Designing a nanobody against a lipocalin-like protein from Cyclobacteriaceae

The starting design is a nanobody that sits with its three CDR loops against an acidic face of the target, a lipocalin-like domain-containing protein from Cyclobacteriaceae (possibly just one domain of it). Every structure and binding effect described here is computed, and however reasonable it looks, none has been measured.

Target sequence: MKRLSLFILLLGLYSCELDGNSSSSTSDIGAEQLRNDLNITSGLRIVQYIDDGEDETDDFDDFLFRFSTDGTVTATRGNEVVEGSYRVFRDDGQTELELDFPPTSILDDLDDDWYFRGKANNRLTFEDDDDDNDFERLVFEF

Starting nanobody: DVQLVESGGGLVQPGGSLRLSCAASESITSKDRMAWYRQGPGEQRELVAVIAKGDRIGYADSVKGRFTISRDNAKNMVYLLMSNLRPEDTAVYYCNRGINGPWGQGTQVTVSS

Computed backbone of the complex, before any changes:
């Protein structure tokens, strides 16, 4: 009974660790690697956006984002094209993504310094540290 | 949940000025996107002016230099100062918070001699 219980617990732990988003241990991949991961020819889509605890993903999940090595990011939705800029840098031992879109575009809601939290299952997860009590998350899928 | 009430519209001669007000029923902060839209007869609603997150301001090209958006977060108020009004500015003007709502009921602005 003790051996079966221990074996079941180990399998349960491995199953939880094999869950895609929770099993990543590579949250700090450095700025150069993150720039390379963002600079994917096929582009990235938002699959989660939480702003002040509210799920606003539906406002943005029909845009395709393309990051260029010159520091531009282009978001397209049908015939709509929005050009912004981005930077990837390290600060206080963390890797950050800064987004800057025009204020006349709804994409300006994404403007922030985003802390990189992990890469798993073709997703790049970011969180915002500027708000004391508000949960903000941005997840790109490639 | 949040209610927005627009006011300050009316009839004005070309070249005149109006100040629109938008009162919000809940707190407005620098994290809120606040915007003015307008809709002319038979037209779709179009952006006029915006105060985006972090107080970044944008204007539609058709109103740049004539309109000024501002807000007073202590009073939960957003303003649109309209100067040098033209007949083409005739529309119902709507205040909006966020991206998909809420919307106010609108205030009519008519520019006519």

Residues are numbered sequentially along each chain, not by an antibody scheme. In CDR1, the binder's Lys31 forms salt bridges with target Asp131 and Asp134. In CDR2, Lys53 pairs with target Asp51, and Arg56 with target Asp100, Asp108 and Asp111. The binder's Leu47, Val50 and Ala52 lie against the target loop carrying Pro103 and Thr104, while Ile99 and Asn100 of CDR3 meet target Asp59. Each round makes one mutation in the template, the best design so far, and is judged against it.

1. What does leucine in place of the binder's Arg56, in CDR2, do? Predicted affinity falls. Besides its salt bridges, the arginine hydrogen-bonds to the backbone of target Phe101 and rests on Pro103. Leucine offers neither charge nor a side-chain hydrogen bond, which probably explains why the variant cannot be placed reliably on the target.

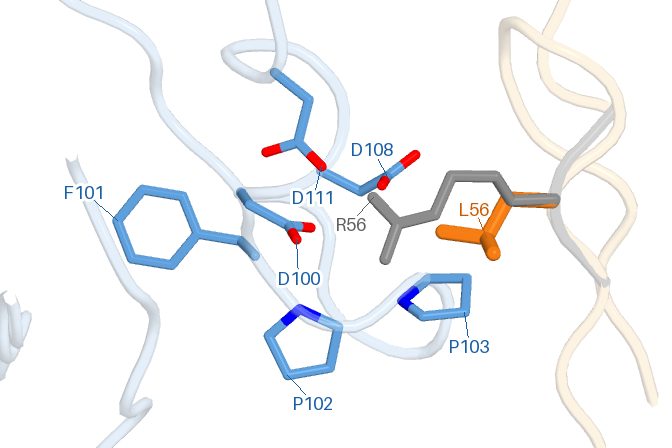
Leucine in place of Arg56, laid onto the earlier design's pose near Asp100, Asp108 and Asp111, with the old side chain gray, the new one orange and target residues blue. Dashes in these pictures mark polar contacts in a single prediction; the discussion ignores those that don't recur across predictions.

2. How does the binder fare with asparagine in place of Tyr59, in CDR2? Predicted affinity is lower. The tyrosine only grazes target Thr104, yet without it no dependable binding arrangement emerges. So faint a contact does not explain the loss.

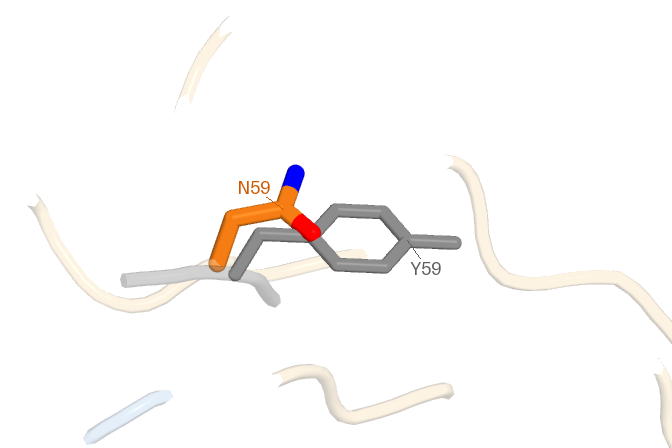
Asparagine in place of Tyr59, with no target residue close enough to be drawn.

3. What follows from arginine in place of Gly98, in CDR3? Predicted affinity rises. Glycine makes no lasting contact, whereas arginine forms salt bridges with target Asp58 and Asp59 and lies against Glu56. The binder's Arg33 also gains contacts with target Pro103 and Asp109. These gains seem to outweigh the costs: Lys53 loses its salt bridge to target Asp51, Ile99 leaves target Phe60, and the binder's Asp1 comes near the like charge of target Glu54. This variant becomes the template.

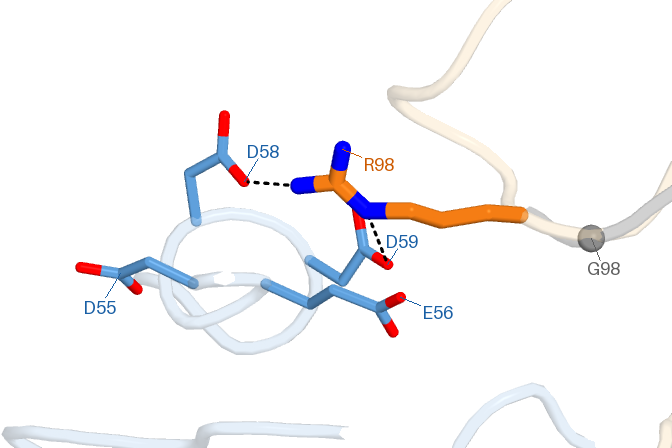
Arginine in place of Gly98, with target Glu56, Asp58 and Asp59.

4. What happens with tyrosine in place of Arg56? Predicted affinity falls sharply, and the binder's position becomes uncertain. Tyrosine is large and can donate a hydrogen bond, but a neutral ring cannot reproduce the salt bridges to target Asp100, Asp108 and Asp111.

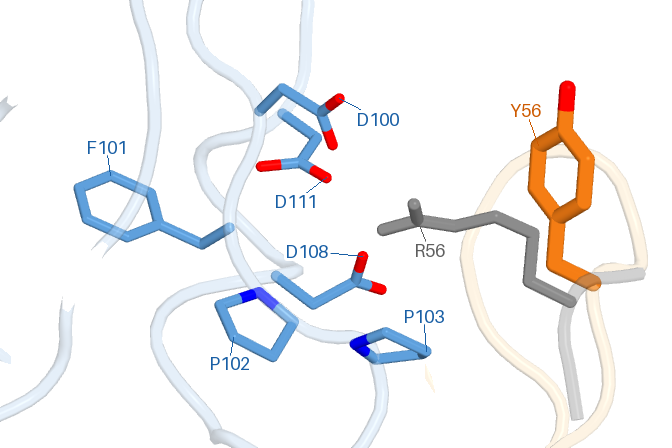
Tyrosine in place of Arg56, with target Asp100, Asp108 and Asp111.

5. And with asparagine in place of Arg56? The variant has lower predicted affinity. Asparagine just brushes target Pro103, keeping neither the salt bridges nor the bond to the Phe101 backbone. With aliphatic, aromatic and polar replacements all losing ground, this site appears to need arginine's charge and reach.

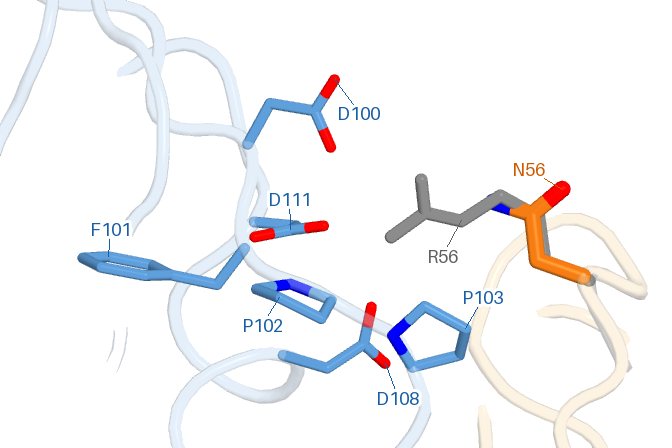
Asparagine in place of Arg56, with target Asp100, Pro103, Asp108 and Asp111.

6. What is the effect of tryptophan in place of Arg33, in CDR1? Predicted affinity is much lower. In the template, the arginine hydrogen-bonds to the backbone of target Pro103 and Ser105 and lies against Ile106 and Asp109. The variant yields no trustworthy complex, perhaps because a rigid, bulky ring cannot reach those backbone groups as a flexible arginine does.

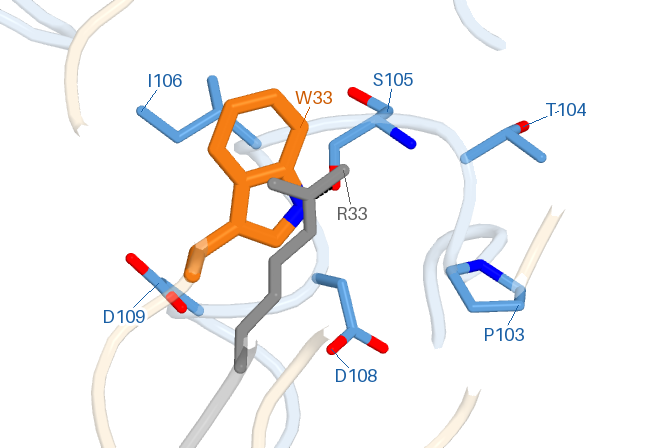
Tryptophan in place of Arg33, with target Pro103, Ser105, Ile106 and Asp109.

7. How does serine in place of Lys53, in CDR2, compare? It brings a large fall in predicted affinity. Lysine lies along target Asp109 and hydrogen-bonds to its backbone, while serine only skims Asp108. The binder's Asn100 also loses its hydrogen bond to target Asp59. Serine is probably too short here, and it removes a positive charge from acidic surroundings.

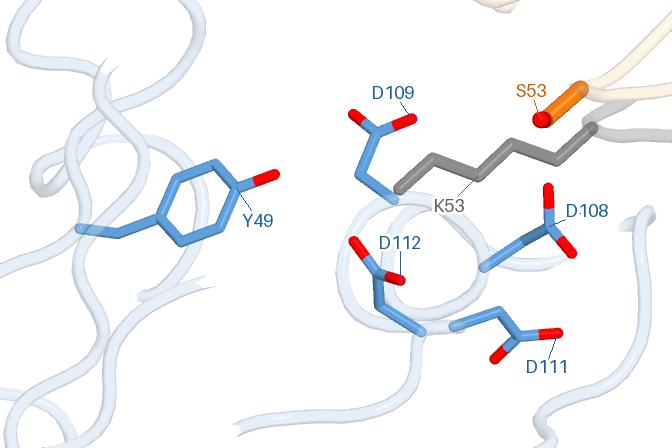
Serine in place of Lys53, with target Tyr49, Asp108 and Asp109.

8. What comes of tyrosine in place of Arg33? Predicted affinity falls steeply, and the model finds no convincing placement. Tyrosine's hydroxyl seems a poor substitute for the guanidinium group that bonds to the backbone of target Pro103 and Ser105. Like tryptophan, it also gives up a positive charge beside target Asp109.

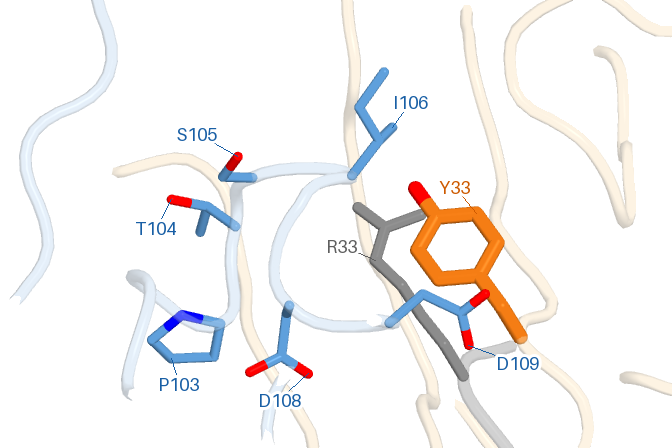
Tyrosine in place of Arg33, with target Pro103, Ser105, Ile106 and Asp109.

9. What does tyrosine in place of the binder's Asn100, in CDR3, do? Predicted affinity is far lower. Asparagine hydrogen-bonds to target Asp59 and to the backbone of Asp58, both in a helix. A large ring may not fit where the compact amide does, though the variant's structure is too uncertain to confirm this.

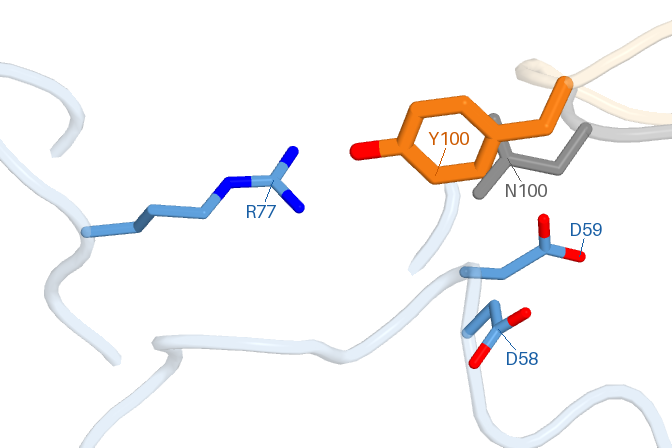
Tyrosine in place of Asn100, with target Asp58, Asp59 and Arg77.

10. What about alanine in place of Val50, in CDR2? Predicted affinity is higher. Valine presses on target Pro103 and Thr104, while alanine makes only a glancing contact with Pro103. The contacts alone do not explain the gain, though a smaller side chain may let this target loop settle more comfortably. Ala50 is carried into the template.

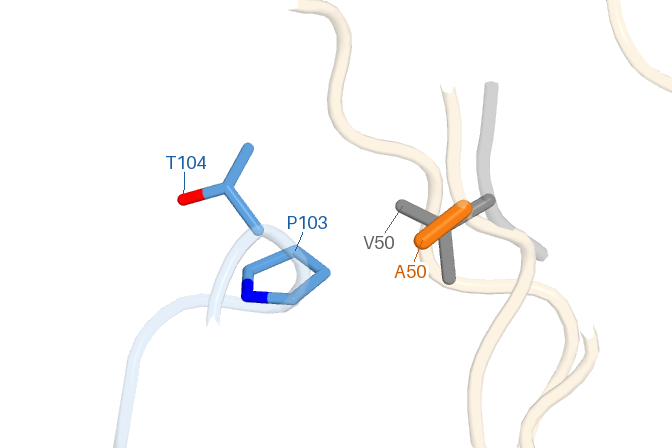
Alanine in place of Val50, with target Pro103 and Thr104.

11. How does the design respond to threonine in place of Ala52, in CDR2? Predicted affinity rises. Threonine keeps alanine's packing against target Pro103 and Asp108 and adds a hydrogen bond to Asp108, which suits a small hydroxyl-bearing side chain beside a carboxylate. Other gains may contribute: the binder's Lys53 bonds to target Tyr49 and regains Asp51, and Arg98 pairs with target Glu54. The template now includes Thr52.

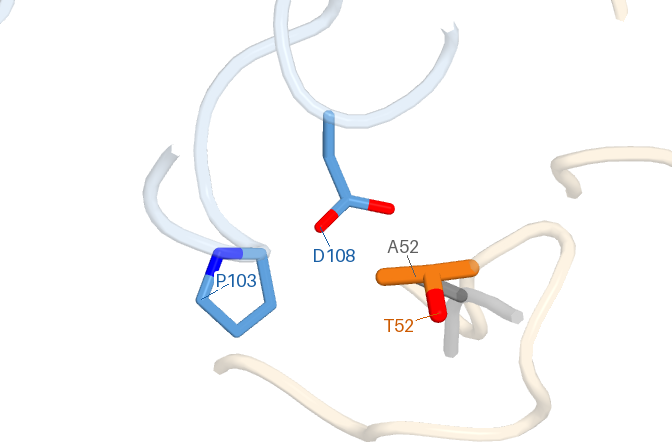
Threonine in place of Ala52, with target Pro103 and Asp108.

12. What results from lysine in place of the binder's Gly54, in CDR2? Predicted affinity is essentially unchanged. Where glycine has no stable contact, lysine forms a salt bridge with target Asp112 and packs against Asp111, bonding to its backbone. Lys53 also gains a salt bridge to target Glu56. However, Arg33 loses its bonds to the backbone of target Pro103 and Ser105, and Lys53 its bond to that of Asp109. Gains and losses appear to cancel, and the template keeps glycine.

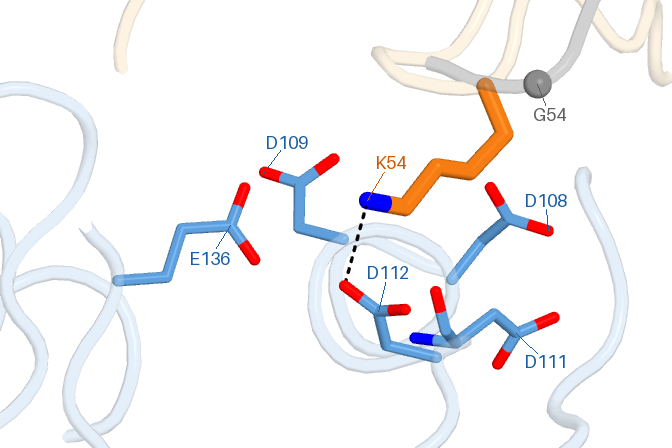
Lysine in place of Gly54, with target Asp109, Asp111 and Asp112.

13. What happens with serine in place of Arg98? Predicted affinity falls a long way. The arginine now forms salt bridges with target Glu54, Asp58 and Asp59 and rests on Glu56, whereas serine scarcely reaches Asp59. Short and neutral, it presumably leaves this acidic cluster without a partner.

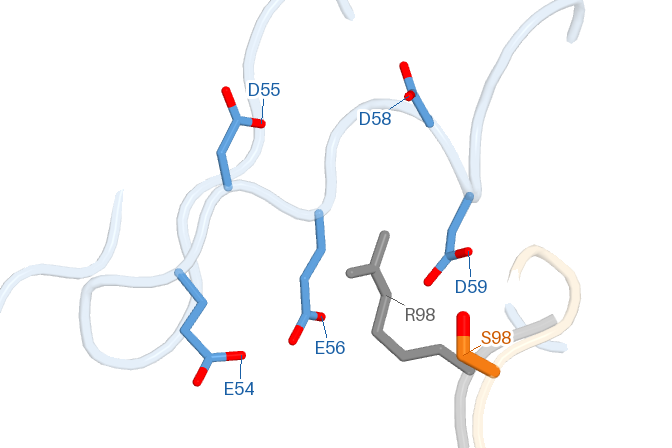
Serine in place of Arg98, with target Glu54, Glu56, Asp58 and Asp59.

14. How does asparagine in place of Ile99, in CDR3, fare? The variant's predicted affinity is much lower. Isoleucine packs against target Asp59, while asparagine lies against Ile106 instead. The binder's Lys53 loses its bond to target Tyr49, and Arg98 its salt bridge to Glu54. The nonpolar side chain may help seat CDR3 so that other residues meet their partners.

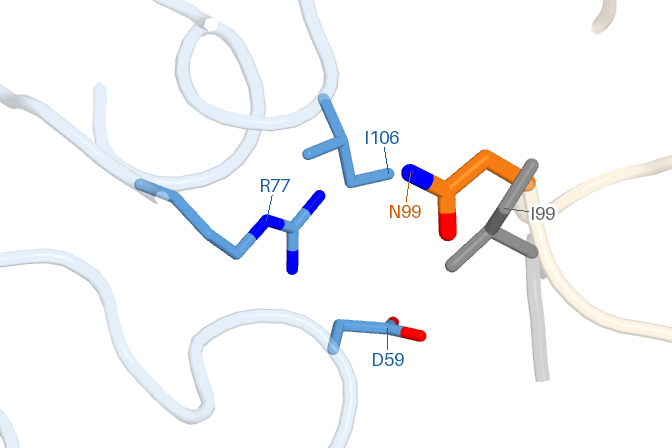
Asparagine in place of Ile99, with target Asp59 and Ile106.

15. What is the effect of lysine in place of Thr52? Predicted affinity falls heavily, leaving no credible model of the complex. Threonine fits against target Pro103 and hydrogen-bonds to Asp108. Since alanine also fits here, lysine is probably too long for the space, despite the acidic neighbors.

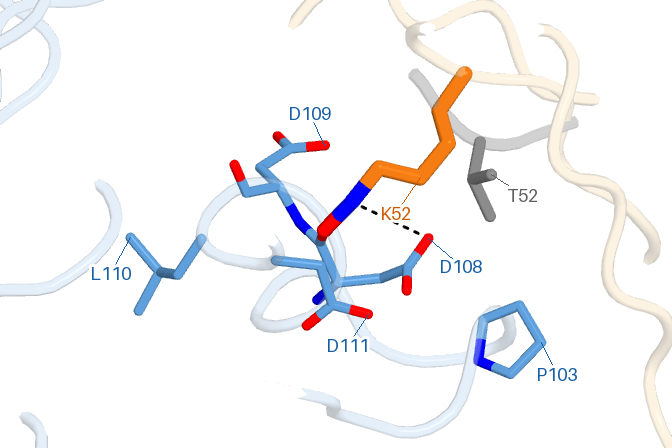
Lysine in place of Thr52, with target Pro103, Asp108 and Asp109.

16. What follows from threonine in place of Arg97, in CDR3? Predicted affinity is lower. Arginine forms salt bridges with Glu54 and Glu56 in a target loop, whereas threonine has only a marginal contact with target Ile106. The binder's Lys53 also loses its bond to the backbone of target Asp109. The missing charge pairs are the likeliest cause.

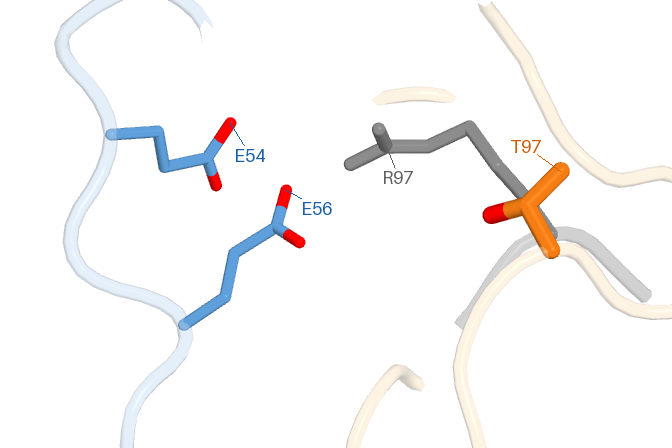
Threonine in place of Arg97, with target Glu54 and Glu56.

17. What does leucine in place of Arg98 do? Predicted affinity falls substantially. Leucine packs against target Asp59, Ile106 and Asp109 but gives up the salt bridges to Glu54, Asp58 and Asp59. Elsewhere, the binder's Lys53 gains a salt bridge to target Asp109, and its Asp32 approaches the like charge of target Asp52. Taken with glycine and serine, this suggests that the position needs charge more than packing.

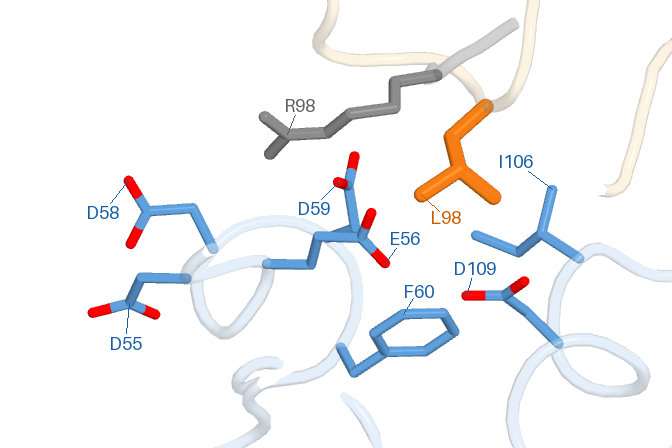
Leucine in place of Arg98, with target Asp58, Asp59, Ile106 and Asp109.

The best design overall is the template from round 11, which carries alanine in place of Val50, threonine in place of Ala52 and arginine in place of Gly98. Its predicted affinity is far higher than that of the starting design, and its interface is modelled with moderate confidence.

Final nanobody: DVQLVESGGGLVQPGGSLRLSCAASESITSKDRMAWYRQGPGEQRELVAAITKGDRIGYADSVKGRFTISRDNAKNMVYLLMSNLRPEDTAVYYCNRRINGPWGQGTQVTVSS

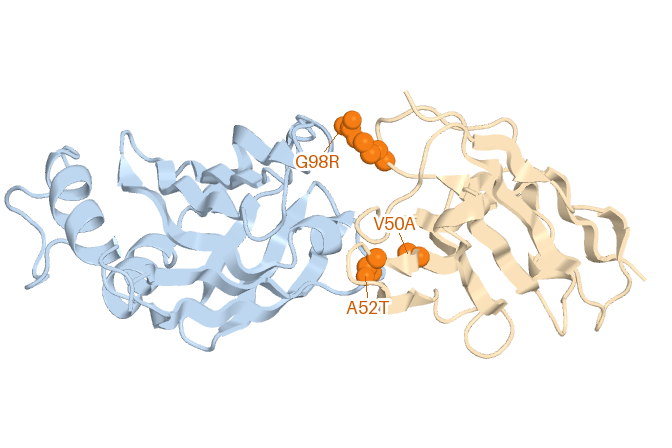
The whole final complex, with the target pale blue, the binder pale orange and the side chains that differ from the start as orange spheres.

Against this target, the predictions favor long, positively charged side chains at particular sites. The binder's Arg56 serves target Asp100, Asp108 and Asp111, while Arg97 and Arg98 together cover target Glu54, Glu56, Asp58 and Asp59. Arg33 bonds to the backbone of target Pro103 and Ser105, and Lys53 links target Tyr49, Asp51 and Asp109. The binder's Lys31 and Leu47 also touch the target but were never varied.

Beside target Pro103, the predictions favor small side chains: alanine at binder position 50, and threonine at 52 with its bond to target Asp108. Near target Asp59, they favor a nonpolar Ile99 and a compact, hydrogen-bonding Asn100. They also favor keeping the binder's Tyr59, for reasons its contacts do not reveal.

The changes to avoid are neutral replacements for the basic residues at binder positions 33, 53, 56, 97 and 98, an aromatic ring at 100, and a long side chain at 52. Extra positive charge is not enough in itself: it is predicted to help where it fits and reaches an acidic partner while leaving most of the existing interface intact.